# Mutating a minibinder against a Pleurotus GST N-terminal domain-containing protein

Target sequence: MAQAHIIFYDIISSLDPPAWSPNTWRVRYALNIKGIPFQTVWVEYPDIEDVCKKIGAAPTSPIAPHYTLPVIQDTSTGAVVSDGPLIVEYLDKQYPNTPTLFPSGTIALQYAFVDAHIAAISPIFPFSIPRVNEIINPHSEPYFRRTREASFGKKIEEITPVGEAYTEGWEKYKDGLGKVDGWFKKSGGPFITGDSITFADVTVASWMVCLKIIYGENSQQWRDIASWHDGRWDGLVNAFAKYQ

Starting binder sequence: MPDLDLDPEERRLIAIALAYGTPPGFGASPALGALHNLVAAIANGDEDQLESFVDPDSPMYEYFEDSDSPEDRRNFRIMVRIARRALRFLARRR

Predicted starting complex, target first:
């Protein structure tokens, strides 16, 4: 086995394998697409800040708690890099003989795409947050519950709407994905820029694989998503399967 | 965004929410998530969500009001003020 110079700090779950978070899947996909050996350090939610401080990771949030995952350490350079897009830019620069995820001239546009994507899919959060609470470890569950209940002003059991509001919210998510589908349709290929995977594609695939993982492929939620927009989302996850 | 006559401190928090553009997600801080939900509730006229900021029994108060972080306590008090103004604005339009 090649020596791993990359240490990747990822959020653990109770699942096997434990990877689930779309924010960190972007880095996991990037490392696998580039063929860069790495080891994973699995971190529980309440431990993130202390881990980040110990390794010297830069804060990513202007409001406390200031530290997030993903973070990588590159032991060959001494670098410690926070924030998914910055990590992937670092990997493009430090490992130039690997497939590029930020082709020349595309960086600003891909950052704009990422912002538009998260805005479009934001209706998913009231559905996915309670589901994530079900799949994290008991060590993380009280922290995740307390912090997300604080964000929503509701008990975690009340965050997902019920009845008619469930249907309306789920339809809003489908419509948001419809906007993203429209962007893919403009490319003429399977990916946003055509025939090559870029960071924009990694970002969308990371969200799709997250939802497939946390709900499970046999769930109604994943079956719905897989059926939408001519099967684009299932097709995208399948195109990325060799990078899992 | 309705004209709520926000002061500079309140505008700074709204500007942070807009700049960081992230709804309450898997990696967002609780305060950023709450702030984002506040902005969304104002934009949508969502009175139920706004009321959660002013209800002392909500999970927000348990987390933020007694936080060891002076920053959390200060930012939460600002969010409560904004929510109250938004609720009064909506009440006038009924």
């Amino acid at each position: 086995m090649a020596q791993a110079h990359i240490i990747f700090y990822d959020i653990i779950s109770s699942l096997d394998p434990p990877a689930w978070s779309p924010n960190t899947w972007r880095v996991r996909y990037a490392l696998n697409i580039k063929g860069i050996p790495f080891q994973t350090v699995w971190v529980e939610y309440p431990d993130i800040e202390d881990v980040c401080k110990k390794i010297g990771a830069a804060p990513t949030s202007p409001i406390a708690p200031h530290y997030t995952l993903p973070v990588i350490q590159d032991t060959s350079t001494g670098a410690v890099v926070s924030d998914g897009p910055l990590i992937v830019e670092y990997l493009d620069k430090q490992y130039p003989n690997t497939p590029t995820l930020f082709p020349s001239g595309t960086i600003a546009l891909q950052y704009a795409f990422v912002d538009a994507h998260i805005a479009a899919i934001s209706p998913i959060f009231p559905f996915s947050i309670p589901r994530v609470n079900e799949i994290i470890n008991p060590h993380s569950e009280p922290y995740f519950r307390r912090t997300r209940e604080a964000s929503f002003g509701k008990k975690i059991e009340e965050i997902t709407p019920v009845g008619e509001a469930y249907t309306e919210g789920w339809e809003k998510y489908k419509d948001g994905l419809g906007k993203v589908d429209g962007w893919f349709k403009k490319s003429g290929g399977p990916f946003i820029t055509g025939d090559s995977i870029t960071f924009a594609d990694v970002t969308v695939a990371s969200w799709m694989v997250c939802l497939k993982i946390i709900y499970g492929e046999n769930s109604q939620q994943w079956r719905d998503i897989a059926s939408w927009h001519d099967g684009r989302w299932d097709g995208l996850v399948n195109a990325f399967a060799k990078y899992q | 965004m309705p004209d709520l006559d926000l002061d500079p401190e309140e505008r700074r928090l709204i500007a942070i929410a807009l700049a960081y553009g992230t709804p309450p997600g898997f990696g967002a801080s609780p305060a950023l998530g709450a702030l984002h939900n506040l902005v969304a509730a104002i934009a949508n006229g969502d009175e139920d969500q706004l009321e959660s900021f002013v209800d002392p029994d909500s999970p927000m108060y348990e987390y933020f009001e007694d936080s060891d972080s002076p920053e959390d306590r200060r930012n939460f008090r600002i969010m409560v003020r904004i929510a109250r103004r938004a609720l009064r604005f909506l009440a006038r339009r009924r």

The target was a GST N-terminal domain-containing protein from Pleurotus, possibly just one domain of it, and the binder was a 94-residue minibinder. All structures and effects on binding described here were computed predictions, not measurements.

In the starting model, binder Phe26 reached from a loop into a largely hydrophobic pocket formed by target Trp20, Pro22, Ser128, Ile129, Val132 and Trp207. Binder helix 1 lay against the target loop carrying Pro62 and Ile63. Binder helices 2 to 4 met the helical stretch from target Arg146 to Phe152 and the loop that follows it.

## Candidate 1: Pro59Leu

The mutation modeled here was Pro59Leu, and it appeared to enhance binding to the target. In binder helix 4, Pro59 had rested against target Glu149, Gly153 and Lys154. Leucine kept Glu149 and Lys154 and exchanged Gly153 for Lys155, plausibly because its longer side chain could lie along the nonpolar stems of these charged residues.

Farther away, binder Gly27 and Ser29 gained backbone hydrogen bonds to target His66, while Ser29 and Pro30 left target Pro65, so the benefit may have been partly indirect. This candidate became the parent sequence.

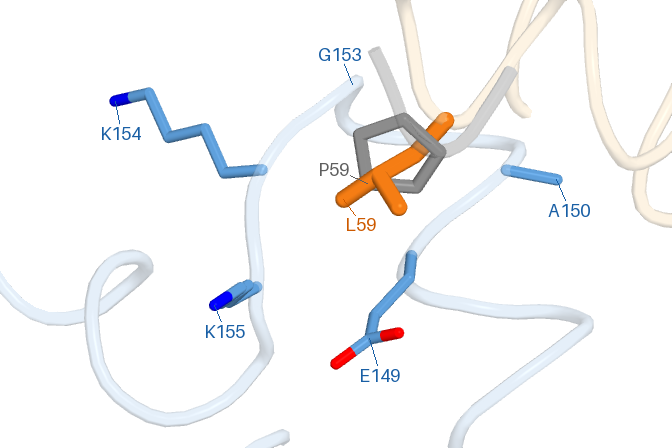
Pro59Leu beside target Glu149, Gly153, Lys154 and Lys155, with the old side chain gray, the new one orange and target residues blue. Throughout, dashed lines are the polar contacts of just the one model drawn; only those that persist from model to model count as bonds in the text.

## Candidate 2: Leu32Glu

Leu32Glu appeared inconsequential for predicted binding. Leu32, in binder helix 2, had covered target Pro62 and Ile63. Glutamate stayed against Ile63, gave up Pro62 and formed a hydrogen bond with target Ser61. The polar contact may have offset the lost hydrophobic one. The parent sequence kept Leu32.

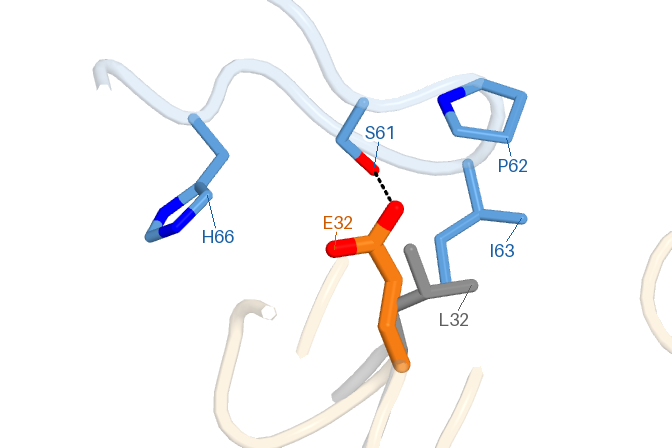
Leu32Glu with target Ser61, Pro62, Ile63 and His66.

## Candidate 3: Gly25Asn and Glu71Arg

Following Gly25Asn and Glu71Arg, the complex was predicted to be far less stable. Binder Gly25 had made a backbone hydrogen bond to target Arg148, whereas asparagine found no lasting contact, and neighboring Phe26 lost target Ser128 and Val132. In binder helix 5, Glu71 had lain against target Ala64 and Pro65, but arginine only grazed Ile63.

Glycine may allow a loop shape that seats Phe26, although the two mutations were not tested apart. Neither was kept.

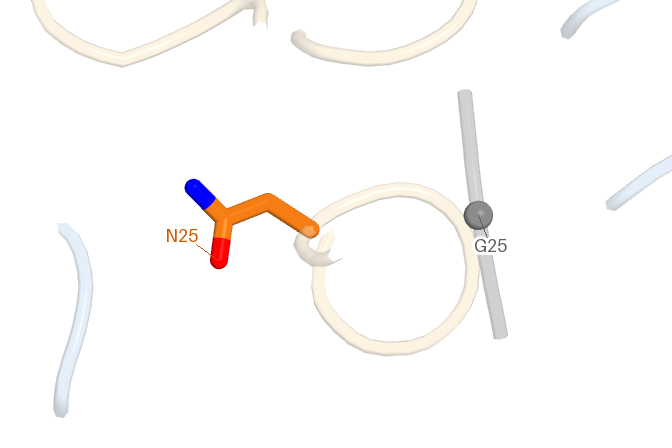
Gly25Asn with the old binder laid onto the new pose, and no target residue close enough to be drawn.

## Candidate 4: Met60Arg

Met60Arg lowered this binder's predicted affinity. Met60, in binder helix 4, had touched target Gly153. Arginine added hydrogen bonds to the backbone of target Ala150, Ser151 and Phe152, a reasonable match for the carbonyls at a helix end. However, binder Gly27 and Ser29 lost their bonds to target His66, which may have outweighed the local gain. The parent sequence was unchanged.

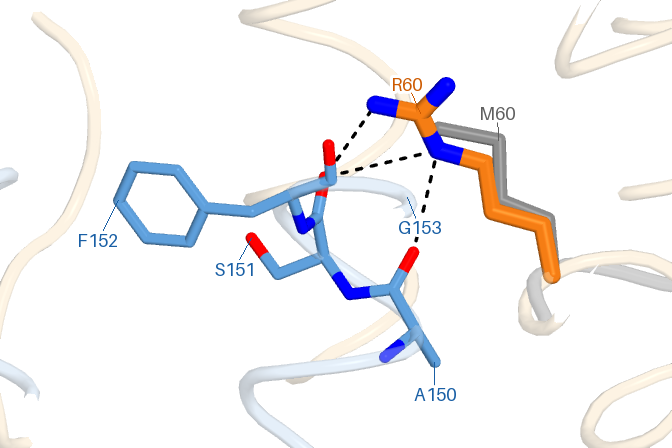
Met60Arg with target Ala150, Ser151, Phe152 and Gly153.

## Candidate 5: Asn37Tyr

Asn37Tyr was modeled next, and it appeared to impair binding. From binder helix 2, Asn37 had hydrogen-bonded to the backbone of target Ser151. Tyrosine leaned on target Phe152 instead, and binder Phe64 lost target Ala150. Aromatic contact was probably a poor substitute for a short, well-placed amide. Asn37 was retained.

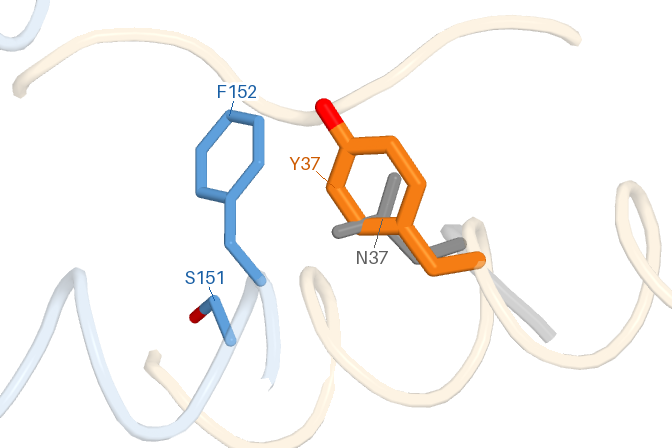
Asn37Tyr beside target Ser151 and Phe152.

## Candidate 6: Pro30Leu

Pro30Leu appeared detrimental to binding in the model. Pro30, early in binder helix 2, had sat against target Thr147 with a backbone hydrogen bond to Ser151. Leucine only brushed that target helix, and the binder shifted position. Binder Phe26 lost target Pro22 and its backbone bonds to Tyr45 and Arg148. The compact, rigid proline may have held the preceding loop in register, and it stayed in the parent sequence.

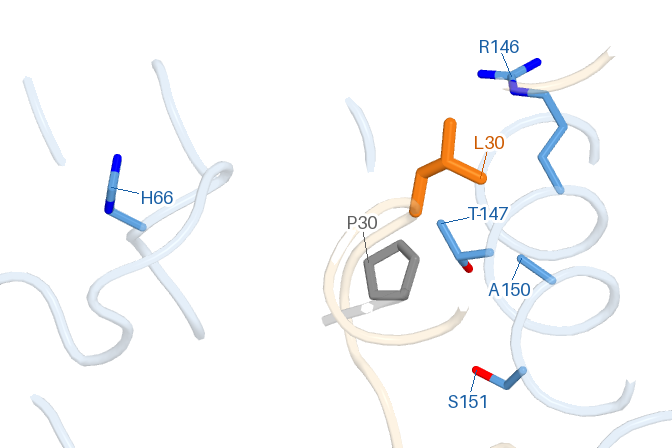
Pro30Leu with target His66, Arg146, Thr147, Ala150 and Ser151.

## Candidate 7: Leu59Met and Asn75Ser

With Leu59Met and Asn75Ser, the modeled complex was much less stable. Methionine touched the same target residues as leucine. In binder helix 5, Asn75 had hydrogen-bonded to the backbone of target Ile63, which the shorter serine scarcely reached. That lost bond was the more visible explanation, but a cost from methionine could not be excluded. Both mutations were dropped.

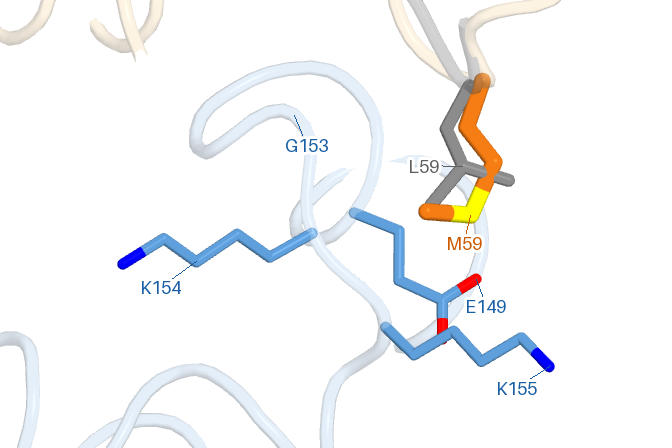
Leu59Met with target Glu149, Gly153, Lys154 and Lys155.

## Candidate 8: Leu32Asn

Leu32Asn sharply lowered the computed affinity. Asparagine lost leucine's contact with target Pro62 and only skimmed Ile63, while binder Asn75 lost its bond to the Ile63 backbone. Polarity alone was an unlikely cause, since glutamate had been tolerated here. More probably, asparagine gave up the packing without the reach to bond with target Ser61. Leu32 remained.

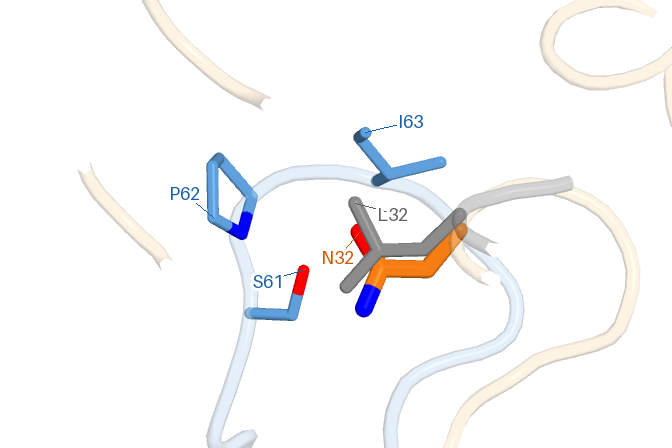
Leu32Asn beside target Ser61, Pro62 and Ile63.

## Candidate 9: Leu59Pro and Glu62Arg

This model combined Leu59Pro with Glu62Arg, and the pair appeared to weaken binding. The restored proline touched target Gly153 in place of Lys155, and the binder loop lost its hydrogen bonds to target His66. Position 62, also in binder helix 4, made no persistent contact as either residue. The result was consistent with undoing the first mutation, though it did not isolate that effect. Neither change was carried forward.

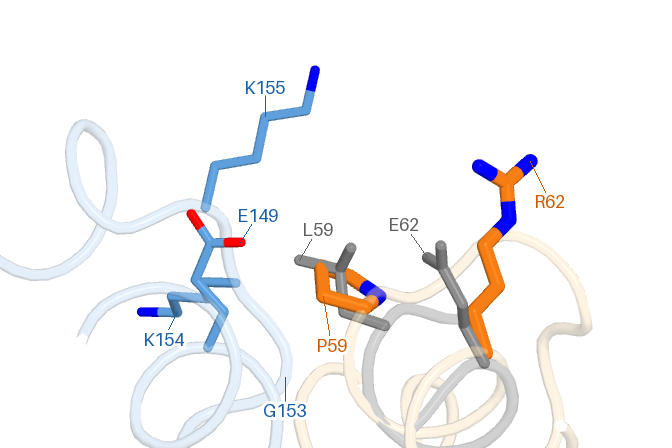
Leu59Pro and Glu62Arg with target Glu149, Gly153, Lys154 and Lys155.

## Candidate 10: Ile16Met and Asp72Trp

Ile16Met with Asp72Trp appeared harmful to predicted binding. Ile16, in binder helix 1, had fitted against target Pro62 and Ile63, and methionine held neither. In binder helix 5, Asp72 had only grazed target Ala64, while tryptophan settled on Ile63. The bonds to target His66 were again lost. The large ring may have competed with residue 16 for the same surface. The pair was discarded.

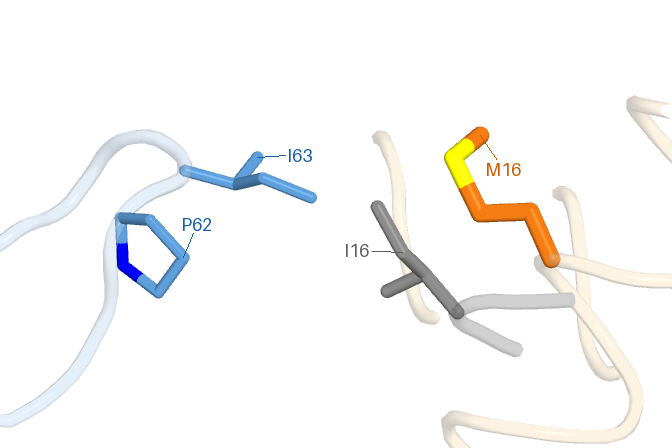
Ile16Met beside target Pro62 and Ile63.

## Candidate 11: Thr22His and Met60Arg

Following Thr22His and Met60Arg, the complex was predicted to be more stable. Thr22, in the binder loop, had lacked a regular partner, whereas histidine reached target Ile118. Arg60 again bonded to the backbone of target Ala150, Ser151 and Phe152, and this time binder Gly27 kept its bond to target His66. The gain came despite binder Gly25, Phe26 and Pro30 losing backbone bonds to target Arg148, Tyr45 and Ser151, respectively.

Met60Arg alone had been unfavorable on the same parent sequence, so His22 made the difference when Arg60 was present, perhaps by steadying the loop. Histidine was never tested without arginine. This candidate became the parent sequence.

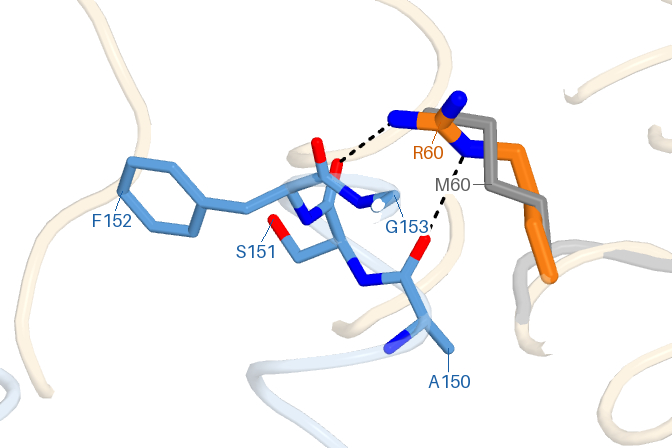
Met60Arg beside target Ala150, Ser151, Phe152 and Gly153.

## Candidate 12: Phe89Tyr

Phe89Tyr reduced the expected affinity. Neither ring, in binder helix 5, made sustained contact with the target. Elsewhere the binder regained backbone bonds to target Arg148 and Tyr45, but Gly27 and Ser29 left target His66, and Leu32 left target Pro62. The contacts did not explain how an added hydroxyl would cause this. Phe89 was retained.

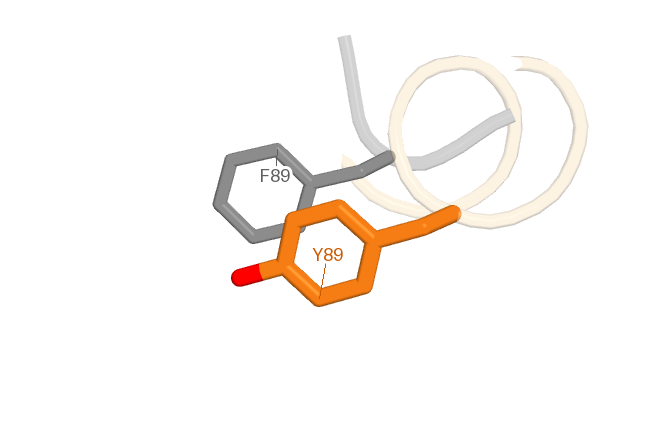
Phe89Tyr, with no target residue near enough to be drawn.

## Candidate 13: Ser52Thr and Leu59Pro

Ser52Thr and Leu59Pro were modeled together and appeared to impair binding. In binder helix 3, Ser52 had made no consistent contact, and threonine only brushed target Gly153. Proline again gave up target Lys155, while binder Gly27 lost its bond to target His66 and Glu71 lost target Ala64. The recurring pattern suggested proline as the cause without clearing threonine. The parent sequence stood.

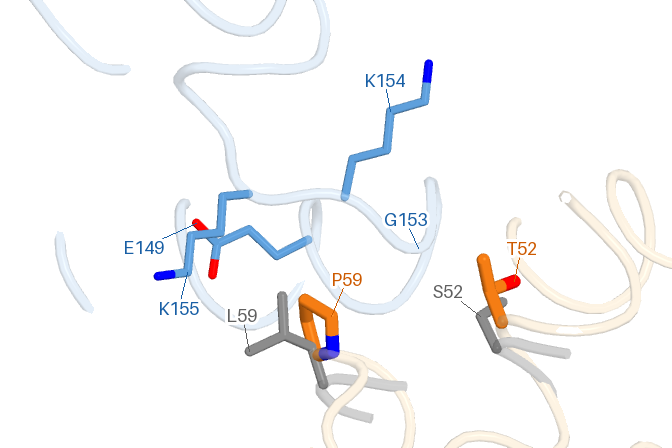
Leu59Pro and Ser52Thr with target Glu149, Gly153, Lys154 and Lys155.

## Candidate 14: Glu71Asp

Glu71Asp appeared to make little difference to predicted binding. The shorter acid in binder helix 5 kept target Ala64 and released Pro65, suggesting that the latter contact was dispensable. Glu71 stayed in the parent sequence.

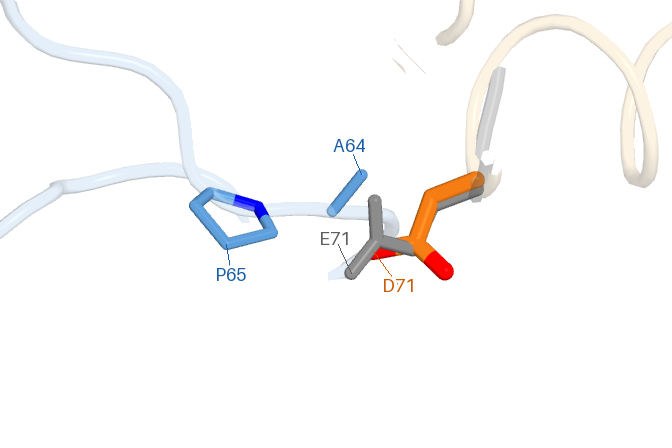
Glu71Asp beside target Ala64 and Pro65.

## Candidate 15: Leu59Pro

After Leu59Pro alone, the computed complex was less stable. Proline traded target Lys155 for Gly153, binder Gly27 and Ser29 lost contacts with target His66, and Glu71 left target Ala64. This isolated the reversion and supported the inference that leucine helped seat the wider interface. Leu59 was kept.

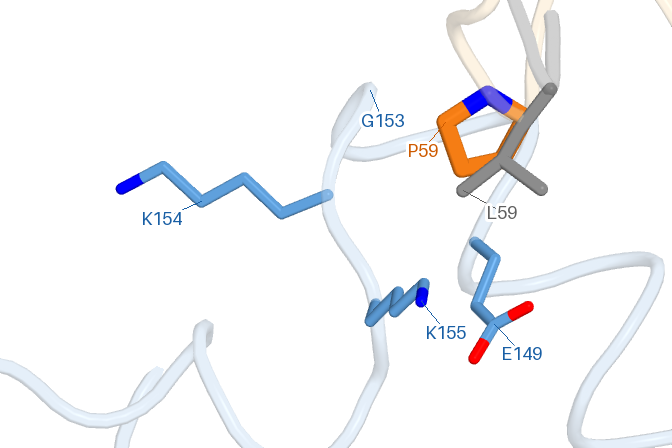
Leu59Pro with target Glu149, Gly153, Lys154 and Lys155.

## The final design

Candidate 11 was the best design overall, carrying Thr22His, Pro59Leu and Met60Arg. It was predicted to bind better than the starting binder, and its interface was modeled with confidence.

Final binder sequence: MPDLDLDPEERRLIAIALAYGHPPGFGASPALGALHNLVAAIANGDEDQLESFVDPDSLRYEYFEDSDSPEDRRNFRIMVRIARRALRFLARRR

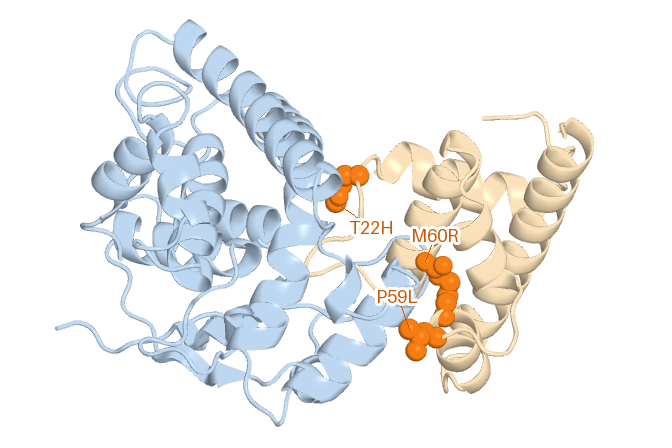
The whole final complex, with the target pale blue, the binder pale orange and side chains that differ from the start as orange spheres.

## What this target wants from a binder

The predictions favored a binder loop that placed aromatic Phe26 in the target's hydrophobic pocket, although that residue was never varied. Around it, they favored glycine at 25, proline at 30 and a backbone bond from Gly27 to target His66, which many poorer candidates lost. In binder helix 4, leucine at 59 was preferred to proline against target Glu149, Lys154 and Lys155. Arginine at 60 was favored only alongside histidine at 22.

Short amides at binder 37 and 75 suited the backbone of target Ser151 and Ile63. The target's Pro62 and Ile63 were well covered by branched hydrophobic side chains at binder 16 and 32, with glutamate tolerated at 32. Either acid served at binder 71.

The predictions argued against tyrosine at 37 or 89, leucine at 30 and especially asparagine at 32. Gly25Asn with Glu71Arg and Leu59Met with Asn75Ser were strongly disfavored, and Ile16Met with Asp72Trp less so, but these were judged only as pairs. A new local contact often failed to improve predicted binding when the binder lost its hold elsewhere.